# Mutating an antibody Fv against a bacterial PIN family toxin

The target was a putative bacterial toxin-antitoxin system toxin component of the PIN family.

Target sequence: MIYAVIDTNVLVSALITHNSLSATAKVVRLLLNGEFTPLYESGIIEEYQEVLHRAKFKLGPGVADALISFIKEHGIETSRTAFQESMPDEDDRVFYEISLSVDDSFLVTGNFKHYPQTPKVISPGDFLKVIMDSNE

Starting Fv, numbered sequentially along each chain: VH: EVQLVESGAEVKKPGSSVKVSCKASGYTSTYYQDHWVRQAPGQGLEWMGGIIPPMGYAYYAQKFQGRVTITADESTSTAYMELSSLRSEDTAVYYCARASWGLEGITMVWGQGTTVTVSS VL: QSALTQPASVSGSLGQSVTISCTGTSSDVGRGWDASWYQQHPGKAPNLMIYENKRPSGVSNRFSGSKSGNTASLTISGLQAEDEADYYCSSLRFFGPMVFGGGTKLTVL

Predicted complex (target, then binder):
Amino acid sequence: MIYAVIDTNVLVSALITHNSLSATAKVVRLLLNGEFTPLYESGIIEEYQEVLHRAKFKLGPGVADALISFIKEHGIETSRTAFQESMPDEDDRVFYEISLSVDDSFLVTGNFKHYPQTPKVISPGDFLKVIMDSNE
Amino acid sequence: EVQLVESGAEVKKPGSSVKVSCKASGYTSTYYQDHWVRQAPGQGLEWMGGIIPPMGYAYYAQKFQGRVTITADESTSTAYMELSSLRSEDTAVYYCARASWGLEGITMVWGQGTTVTVSS
Amino acid sequence: QSALTQPASVSGSLGQSVTISCTGTSSDVGRGWDASWYQQHPGKAPNLMIYENKRPSGVSNRFSGSKSGNTASLTISGLQAEDEADYYCSSLRFFGPMVFGGGTKLTVL
């Protein structure tokens, strides 16, 4: 089983795209098919709720709530593993620290400059390759 | 592949409700949506709403909001569309359609259609 | 009102080619949208012919799709009598409603 923390912007991109073959749309499709297990904690869920309900995204009624409920029901709530160094963006620390709670997990993001440069911080496109290789 | 079989034709009185079923057979391991599309005699295709069964999320065309309910029962592989407060202009063929997304594209499978006649 | 505009009818002669257009009425529908085309014979369910520029398995290579800007096109080459049908374009998104064009009746002369 593959475990991953999903950066909020990956969910935003997937929900607003008009291209159902984009890397972010494919990642959310794999999530909904149970091809990986999302990791979360309360701060991550609060950010999902705040960001996905922003009116500028013009999401259909209830789609954000339904996706967040799916993540909570089918994901694993973990505790943060403290990262002792400064972050490029301290607002994203909770995402990185949850990825540290499971050694073989990933943090899926399109915004690498917000995180330490490690192999577990991975683009949506490269994460798709990890999932495809594991299904061989 | 996936096949969709809809329930039989119905004759209804104005003001009543109709519930059409759509039973899927065959295997799907991909993300999918079930859609409901109707076609009045001599008219084009009209989308009514859809459901994303893994999320339990149903959504509706504004025209039908408040009159249509779409549900799914994964244990029987059956989707349902219920239309209430029927009028004569609701006389149409009602199709279920399944859109499935693979990594390289989508497929779409249609039921045979269910004729609903609303007459006083 | 449909966000997708199609001609009401087109005609072509046996063996010739015909193109059916589908134009979005807003930039969101016409940009990056996943265009699909359906064929419907009288009394039958629609059948998917094209998704974007790709043919599903079992669809004749006489059918091809393209798009440019806000306009998607279905081209049918080598017209046969069986191609006489109604054709619908649609926008089908990963999250969102299906949108159908008004349909085009193809007559084969």
């Amino acid at each position: 089983m593959i475990y991953a923390v999903i950066d909020t912007n990956v969910l935003v991109s997937a929900l607003i795209t008009h291209n159902s073959l984009s890397a972010t749309a494919k990642v959310v499709r794999l999530l909904l098919n149970g091809e990986f297990t999302p990791l979360y904690e309360s701060g991550i869920i609060e950010e999902y709720q705040e960001v996905l309900h922003r009116a500028k995204f013009k999401l259909g009624p209830g789609v954000a709530d339904a996706l967040i409920s799916f993540i909570k029901e089918h994901g694993i709530e973990t505790s943060r593993t403290a990262f002792q160094e400064s972050m490029p963006d301290e607002d994203d620390r909770v995402f990185y620290e949850i990825s540290l709670s499971v050694d073989d997990s990933f943090l899926v993001t399109g915004n690498f400059k917000h995180y330490p440069q490690t192999p577990k911080v991975i683009s949506p496109g490269d994460f798709l390759k990890v999932i495809m290789d594991s299904n061989e | 592949e996936v096949q969709l079989v809809e329930s039989g034709a119905e004759v209804k009185k104005p003001g009543s409700s109709v519930k059409v079923s759509c039973k899927a057979s065959g295997y799907t391991s991909t993300y999918y949506q079930d859609h409901w599309v109707r076609q009045a005699p001599g008219q084009g295709l009209e989308w009514m709403g859809g459901i994303i069964p893994p999320m339990g999320y149903a959504y509706y065309a504004q025209k039908f909001q408040g009159r249509v309910t779409i549900t799914a029962d994964e244990s029987t592989s059956t989707a349902y569309m219920e239309l209430s407060s029927l009028r004569s202009e609701d006389t149409a063929v009602y199709y279920c359609a399944r859109a499935s997304w693979g990594l390289e594209g989508i497929t779409m499978v249609w039921g045979q259609g269910t004729t609903v006649t609303v007459s006083s | 009102q449909s966000a997708l505009t199609q001609p009401a009818s087109v005609s072509g002669s046996l063996g010739q080619s015909v193109t059916i257009s589908c134009t979005g009425t807003s930039s969101d529908v016409g940009r990056g949208w996943d265009a699909s085309w359906y064929q419907q014979h009288p009394g039958k369910a629609p059948n998917l012919m094209i998704y974007e520029n790709k043919r599903p398995s079992g669809v004749s290579n006489r059918f091809s799709g393209s798009k440019s800007g806000n306009t998607a096109s279905l081209t049918i080459s080598g017209l046969q009598a069986e191609d006489e049908a109604d054709y619908y374009c649609s926008s089908l998104r990963f999250f969102g409603p299906m949108v159908f064009g008004g349909g085009t009746k193809l007559t084969v002369l």

All structures and outcomes here came from comparing computed models of the interface, and none was measured.

## VL G32E + VL F95N

VL Gly32, in CDR-L1, grazed the target's His18 and Asn19, while VL Phe95, in CDR-L3, rested against its Leu15, Val28 and Val63. The variant's predicted affinity was higher than that of the starting Fv, and it became the parent sequence.

VL Glu32 only brushed target His18, and VL Asn95 kept just target Val63. Neighboring VL Phe94 gained target Leu15 and Leu32, perhaps because removing one ring made room for the other.

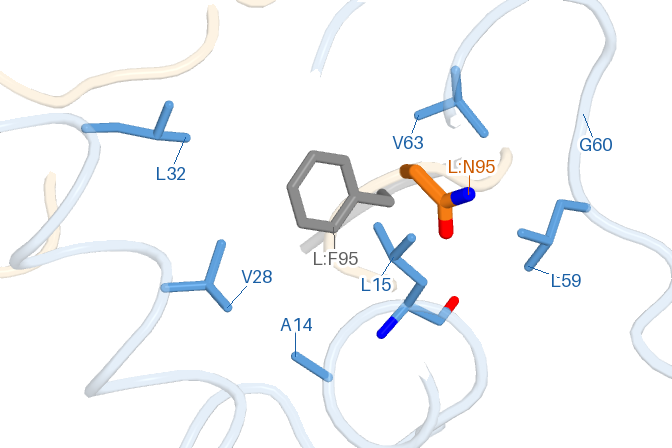
VL F95N near target Leu15, Val28 and Val63, with the old side chain gray, the new one orange and target residues blue. Here and below, any dashes link polar atoms that lie close in one sampled model; some don't hold up in repeat predictions, and the text doesn't count them.

## VH E104D + VL R93L

VH Glu104, in CDR-H3, had no stable contact, and VL Arg93, in CDR-L3, lay against target His18. Together these mutations were predicted to favor binding, and both were kept.

VH Asp104 still lacked a steady partner, VL Leu93 stayed on target His18, and VH Tyr57 gained packing against target Pro61. An uncharged side chain may suit the histidine ring better, though neither mutation was tested alone.

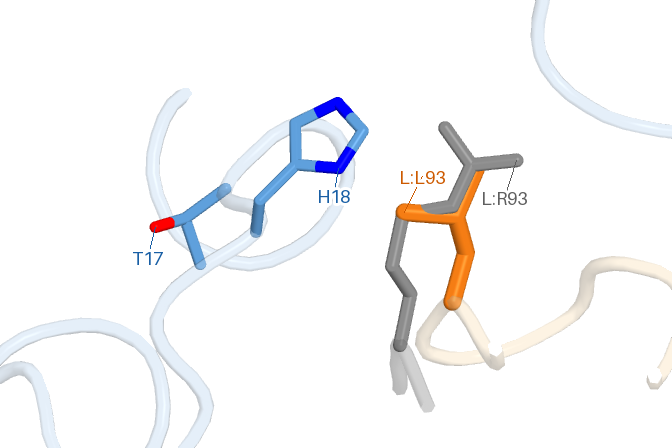
VL R93L beside target Thr17 and His18.

## VL E32D + VL L93G

Both positions faced target His18, VL Glu32 loosely and VL Leu93 closely. Our calculations indicated that the pair strongly disfavored complex formation, so the parent sequence stood.

The model could not place this design reliably, leaving no contacts to interpret. Glycine plausibly removed useful packing and loosened CDR-L3.

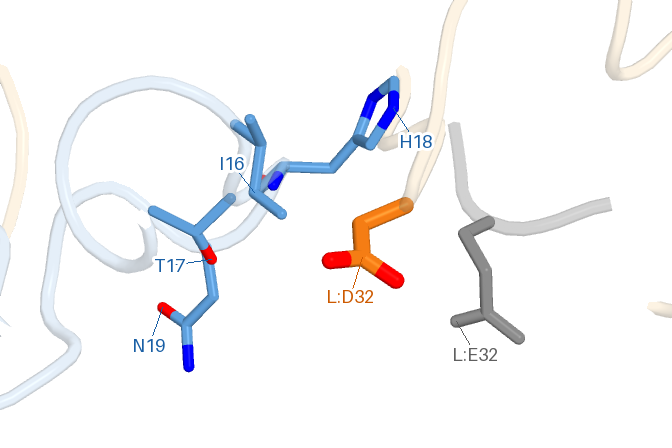
VL E32D, overlaid on the parent's pose, near target Thr17, His18 and Asn19.

## VH M55L + VL K54F

VH Met55, in CDR-H2, sat on the target's helical residues Leu32, Ala66 and Leu67. VL Lys54, in CDR-L2, touched target Leu21. The variant showed much poorer predicted binding and was dropped.

VH Leu55 traded target Leu67 for Phe70, VL Phe54 found no lasting contact, and VH Trp101 lost its hydrogen bond to target Ser20. Branched leucine may fit this hydrophobic patch less well than flexible methionine, but either mutation could have been responsible.

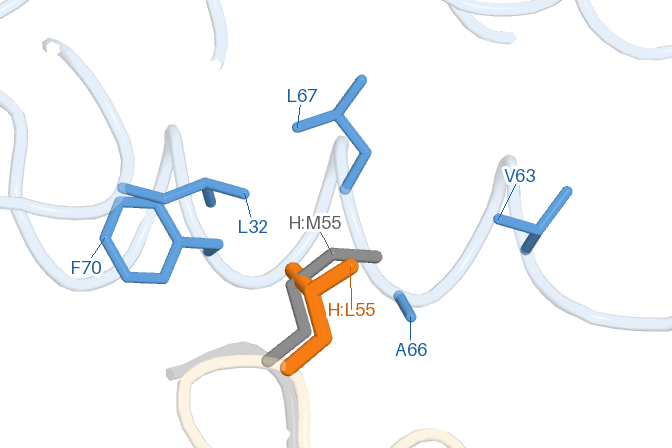
VH M55L among target Leu32, Ala66, Leu67 and Phe70.

## VH P54V + VH G105N

VH Pro54, in CDR-H2, contacted target Leu32 and Phe70, and VH Gly105, in CDR-H3, skimmed target Leu21. Relative to the parent sequence, this design was predicted to bind better, and both mutations were carried forward.

The new residues kept the same partners, while a backbone hydrogen bond to target Asn33 passed from VH Ser29 to VH Thr30. Valine may have relaxed the loop while preserving nonpolar packing, but the contacts offered no clear explanation.

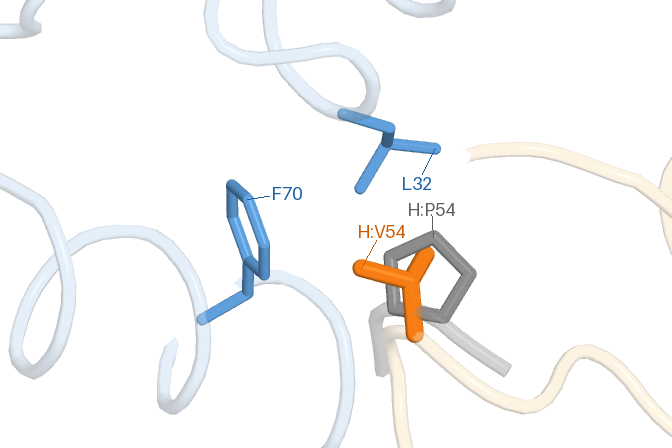
VH P54V beside target Leu32 and Phe70.

## VH Y31F + VL L93I

VH Tyr31, in CDR-H1, leaned on target Arg29 and Leu32, with a backbone hydrogen bond to target Asn33. VL Leu93 lay against target His18. The binder bearing both mutations outperformed the parent sequence in the calculations and replaced it.

VH Phe31 kept those contacts and added packing on target Asn33, while VL Ile93 held target His18. The backbones of VH Gly102 and VH Leu103 gained hydrogen bonds to target Arg29, although VL Glu52 lost its bonds to target Ser20. The tyrosine hydroxyl appeared dispensable, and the VH loops may have settled more closely against the helix.

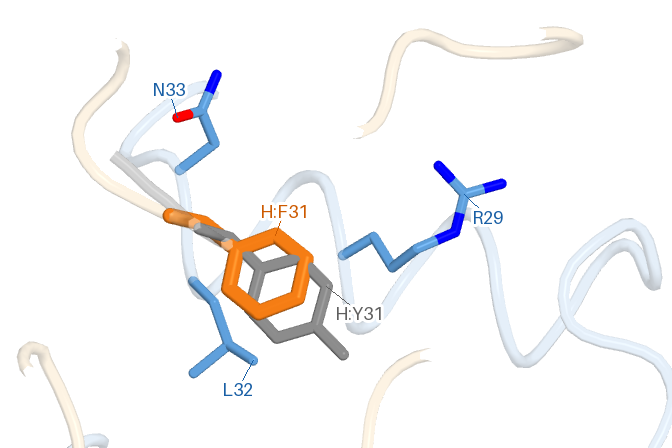
VH Y31F with target Arg29, Leu32 and Asn33.

## VL D34Y + VL N95G

VL Asp34, in CDR-L1, touched target Asn19 and hydrogen-bonded to the backbone of target Ser20. VL Asn95 grazed target Ala14 and Leu15. Predicted affinity was far lower for this variant, which was discarded.

The binder shifted, neither new residue held a contact, and VH Thr30 lost its hold on target Asn33. A bulky ring probably could not replace the short hydrogen-bond acceptor, and glycine may have added unhelpful flexibility.

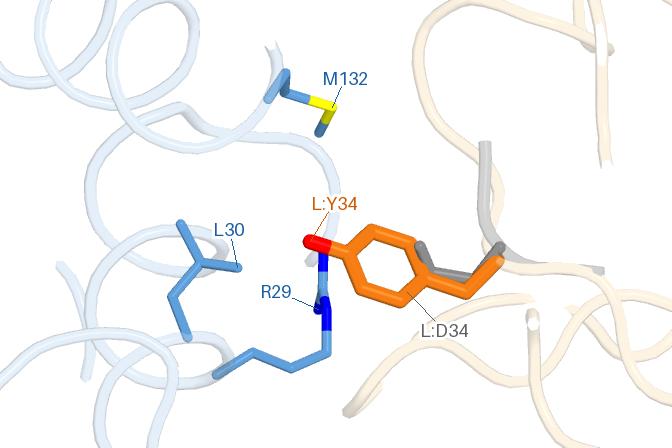
VL D34Y, with the parent binder overlaid on the new pose, shown with target Arg29, Leu30 and Met132.

## VH T30S + VH Y57L

VH Thr30, in CDR-H1, engaged target Asn33 through packing and a backbone hydrogen bond. VH Tyr57, in CDR-H2, covered target Gly62, Val63 and Ala66 and hydrogen-bonded to the backbone of target Pro61. These mutations were predicted to disfavor binding and were not kept.

VH Ser30 retained only the hydrogen bond, and VH Leu57 only the packing. The missing threonine methyl, tyrosine hydroxyl or both could explain the decline.

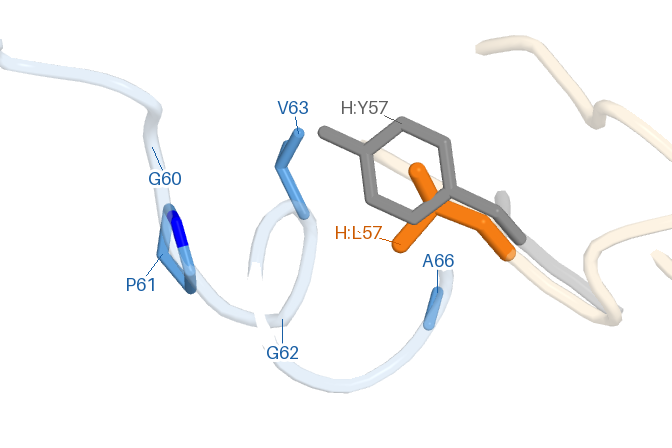
VH Y57L near target Pro61, Gly62, Val63 and Ala66.

## VL Y51M + VL I93N

The framework residue VL Tyr51 rested on target Leu21, and VL Ile93 on target His18. The variant showed poorer computed binding, leaving the parent sequence in place.

VL Met51 made no steady contact, and VL Asn93 only brushed target Thr17 and His18. Hydrogen bonds were both gained and lost elsewhere, so reduced packing on this target loop seemed the likelier cause.

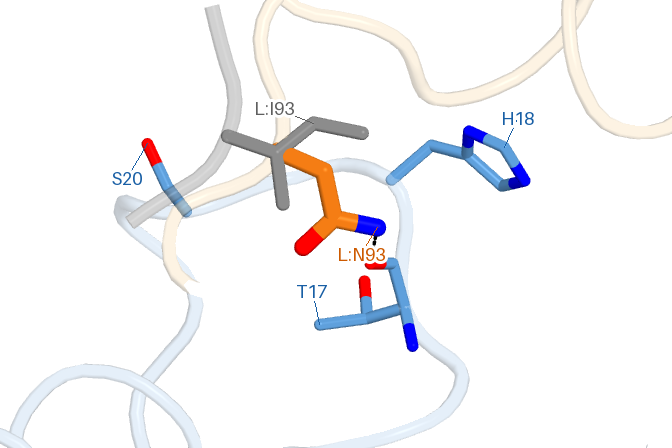
VL I93N near target Thr17, His18 and Ser20.

## VL E32D + VL D34E

VL Glu32 skimmed target His18 and Asn19, while VL Asp34 contacted target Asn19 and bonded to the target's Ser20 backbone. Our calculations indicated that swapping these acids was roughly neutral toward complex formation, and the swap was not adopted.

VL Asp32 hydrogen-bonded to target Thr17 and the backbone of target His18, but VL Glu34 lost the bond to target Ser20. Gain and loss may have cancelled. The tolerance of VL E32D here also pointed toward VL L93G as the earlier liability.

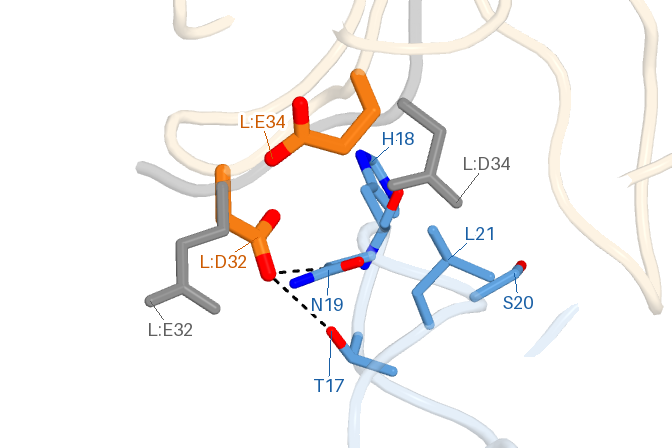
VL E32D + VL D34E along target Thr17 through Leu21.

## VH T30V + VH Y57T

VH Thr30 held target Asn33, and VH Tyr57 spanned target Pro61, Gly62, Val63 and Ala66. Relative to the parent sequence, this design was expected to bind much worse and was set aside.

VH Val30 barely reached target Leu32 and Asn33, and VH Thr57 kept only target Val63. Threonine has a hydroxyl, but was probably too short to reproduce tyrosine's hydrogen bond or coverage.

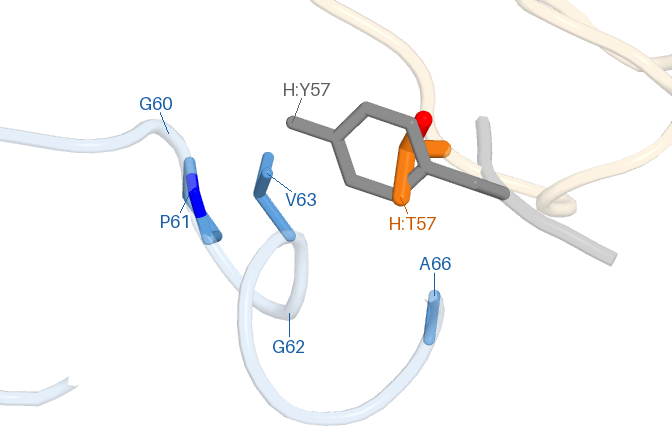
VH Y57T near target Pro61, Val63 and Ala66.

## VH S29D + VL E52D

VH Ser29, in CDR-H1, lightly touched target Asn33, as VL Glu52, in CDR-L2, did target Leu21. The binder bearing these mutations was predicted to perform like the parent sequence, which was retained.

VH Asp29 packed against target Asn33, while VL Asp52 remained marginal. CDR-L3 added contacts with target Ala14 and Leu15, and the contacts did not explain why no benefit followed.

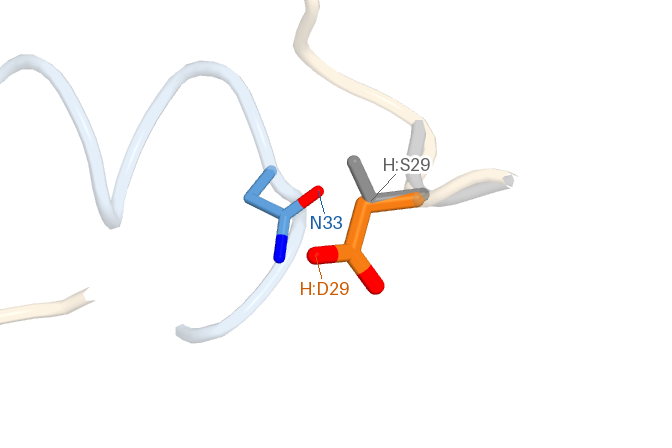
VH S29D beside target Asn33.

## VH M55L + VL N95L

VH Met55 lay on target Leu32, Ala66 and Leu67, and VL Asn95 just reached target Ala14 and Leu15. The variant's modelled affinity was lower, and it was dropped.

VL Leu95 met target Leu15, Leu32 and Val63, while VH Leu55 again exchanged target Leu67 for Phe70. VH Val54 lost target Phe70, suggesting crowding. Both designs containing VH M55L had now fallen behind, implicating it without isolating it.

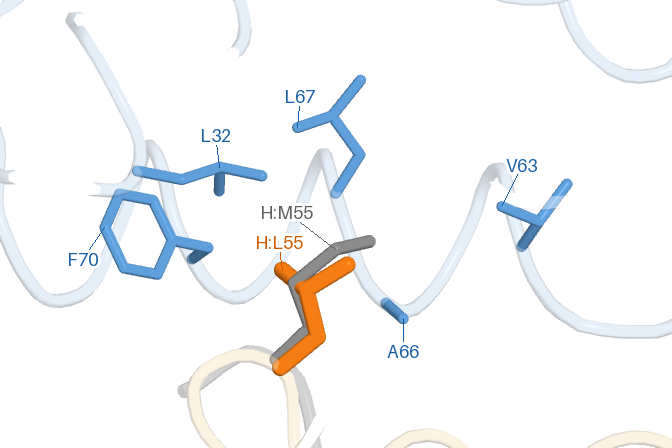
VH M55L with target Leu32, Val63, Ala66, Leu67 and Phe70.

## VH Y57I + VH G102E

VH Tyr57 bonded to the target's Pro61 backbone and covered its Gly62, Val63 and Ala66. In CDR-H3, the VH Gly102 backbone hydrogen-bonded to target Arg29. The mutations were predicted to disfavor binding strongly and were rejected.

VH Ile57 kept only target Val63, VH Glu102 had no stable partner, and VH Leu103 lost its bond to target Arg29. Despite its complementary charge, glutamate may have obstructed the backbone's approach to the arginine.

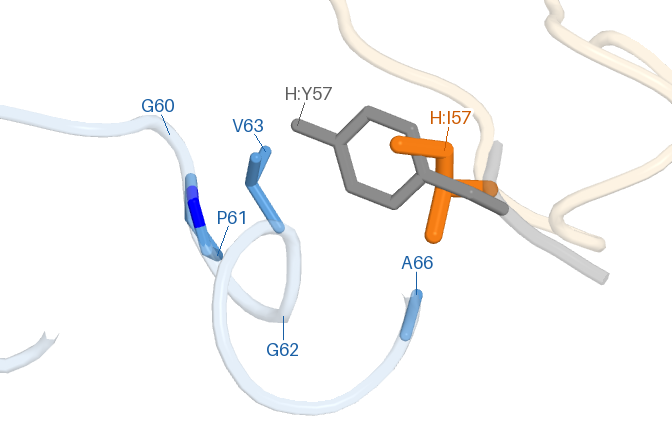
VH Y57I near target Pro61, Gly62, Val63 and Ala66.

## What the predictions favor

The best design combined VH Y31F + P54V + E104D + G105N with VL G32E + R93I + F95N, and was predicted to bind far better than the starting Fv.

Final sequence: VH: EVQLVESGAEVKKPGSSVKVSCKASGYTSTFYQDHWVRQAPGQGLEWMGGIIPVMGYAYYAQKFQGRVTITADESTSTAYMELSSLRSEDTAVYYCARASWGLDNITMVWGQGTTVTVSS VL: QSALTQPASVSGSLGQSVTISCTGTSSDVGREWDASWYQQHPGKAPNLMIYENKRPSGVSNRFSGSKSGNTASLTISGLQAEDEADYYCSSLIFNGPMVFGGGTKLTVL

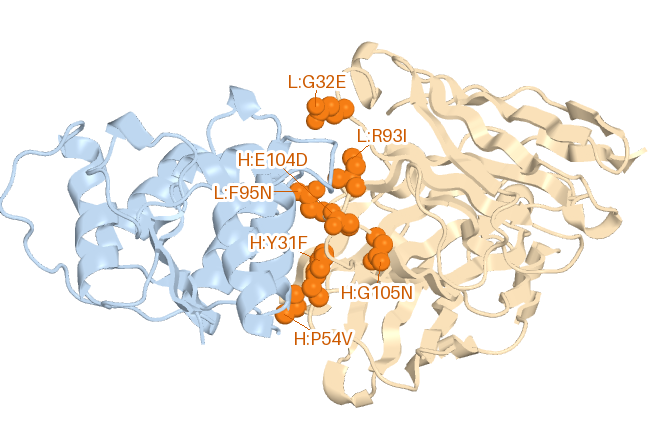
The final complex, with the target pale blue, the binder pale orange and side chains that differ from the start as orange spheres.

Because mutations came in pairs, preferences at single positions remain inferences. Against the target's helices, the predictions favor hydrophobic side chains: VH Phe31, VH Val54, flexible VH Met55, VH Leu103 and VL Phe94. VH Tyr57 supplies both a broad ring and a hydrogen bond. Polar anchors come from the VH Thr30 and VH Phe31 backbones at target Asn33, the VH Gly102 and VH Leu103 backbones at target Arg29, and VH Asp104, which formed a salt bridge with target Lys26 in the final model.

Along the target loop from His18 to Leu21, the predictions favor aliphatic VL Ile93, short acidic VL Asp34 and aromatic VL Tyr51, with modest, polar VL Asn95 nearby. They argue against shrinking VH Tyr57, putting leucine in place of VH Met55, adding bulk at VH Gly102 or a ring at VL Asp34, and placing glycine at VL position 93 or 95.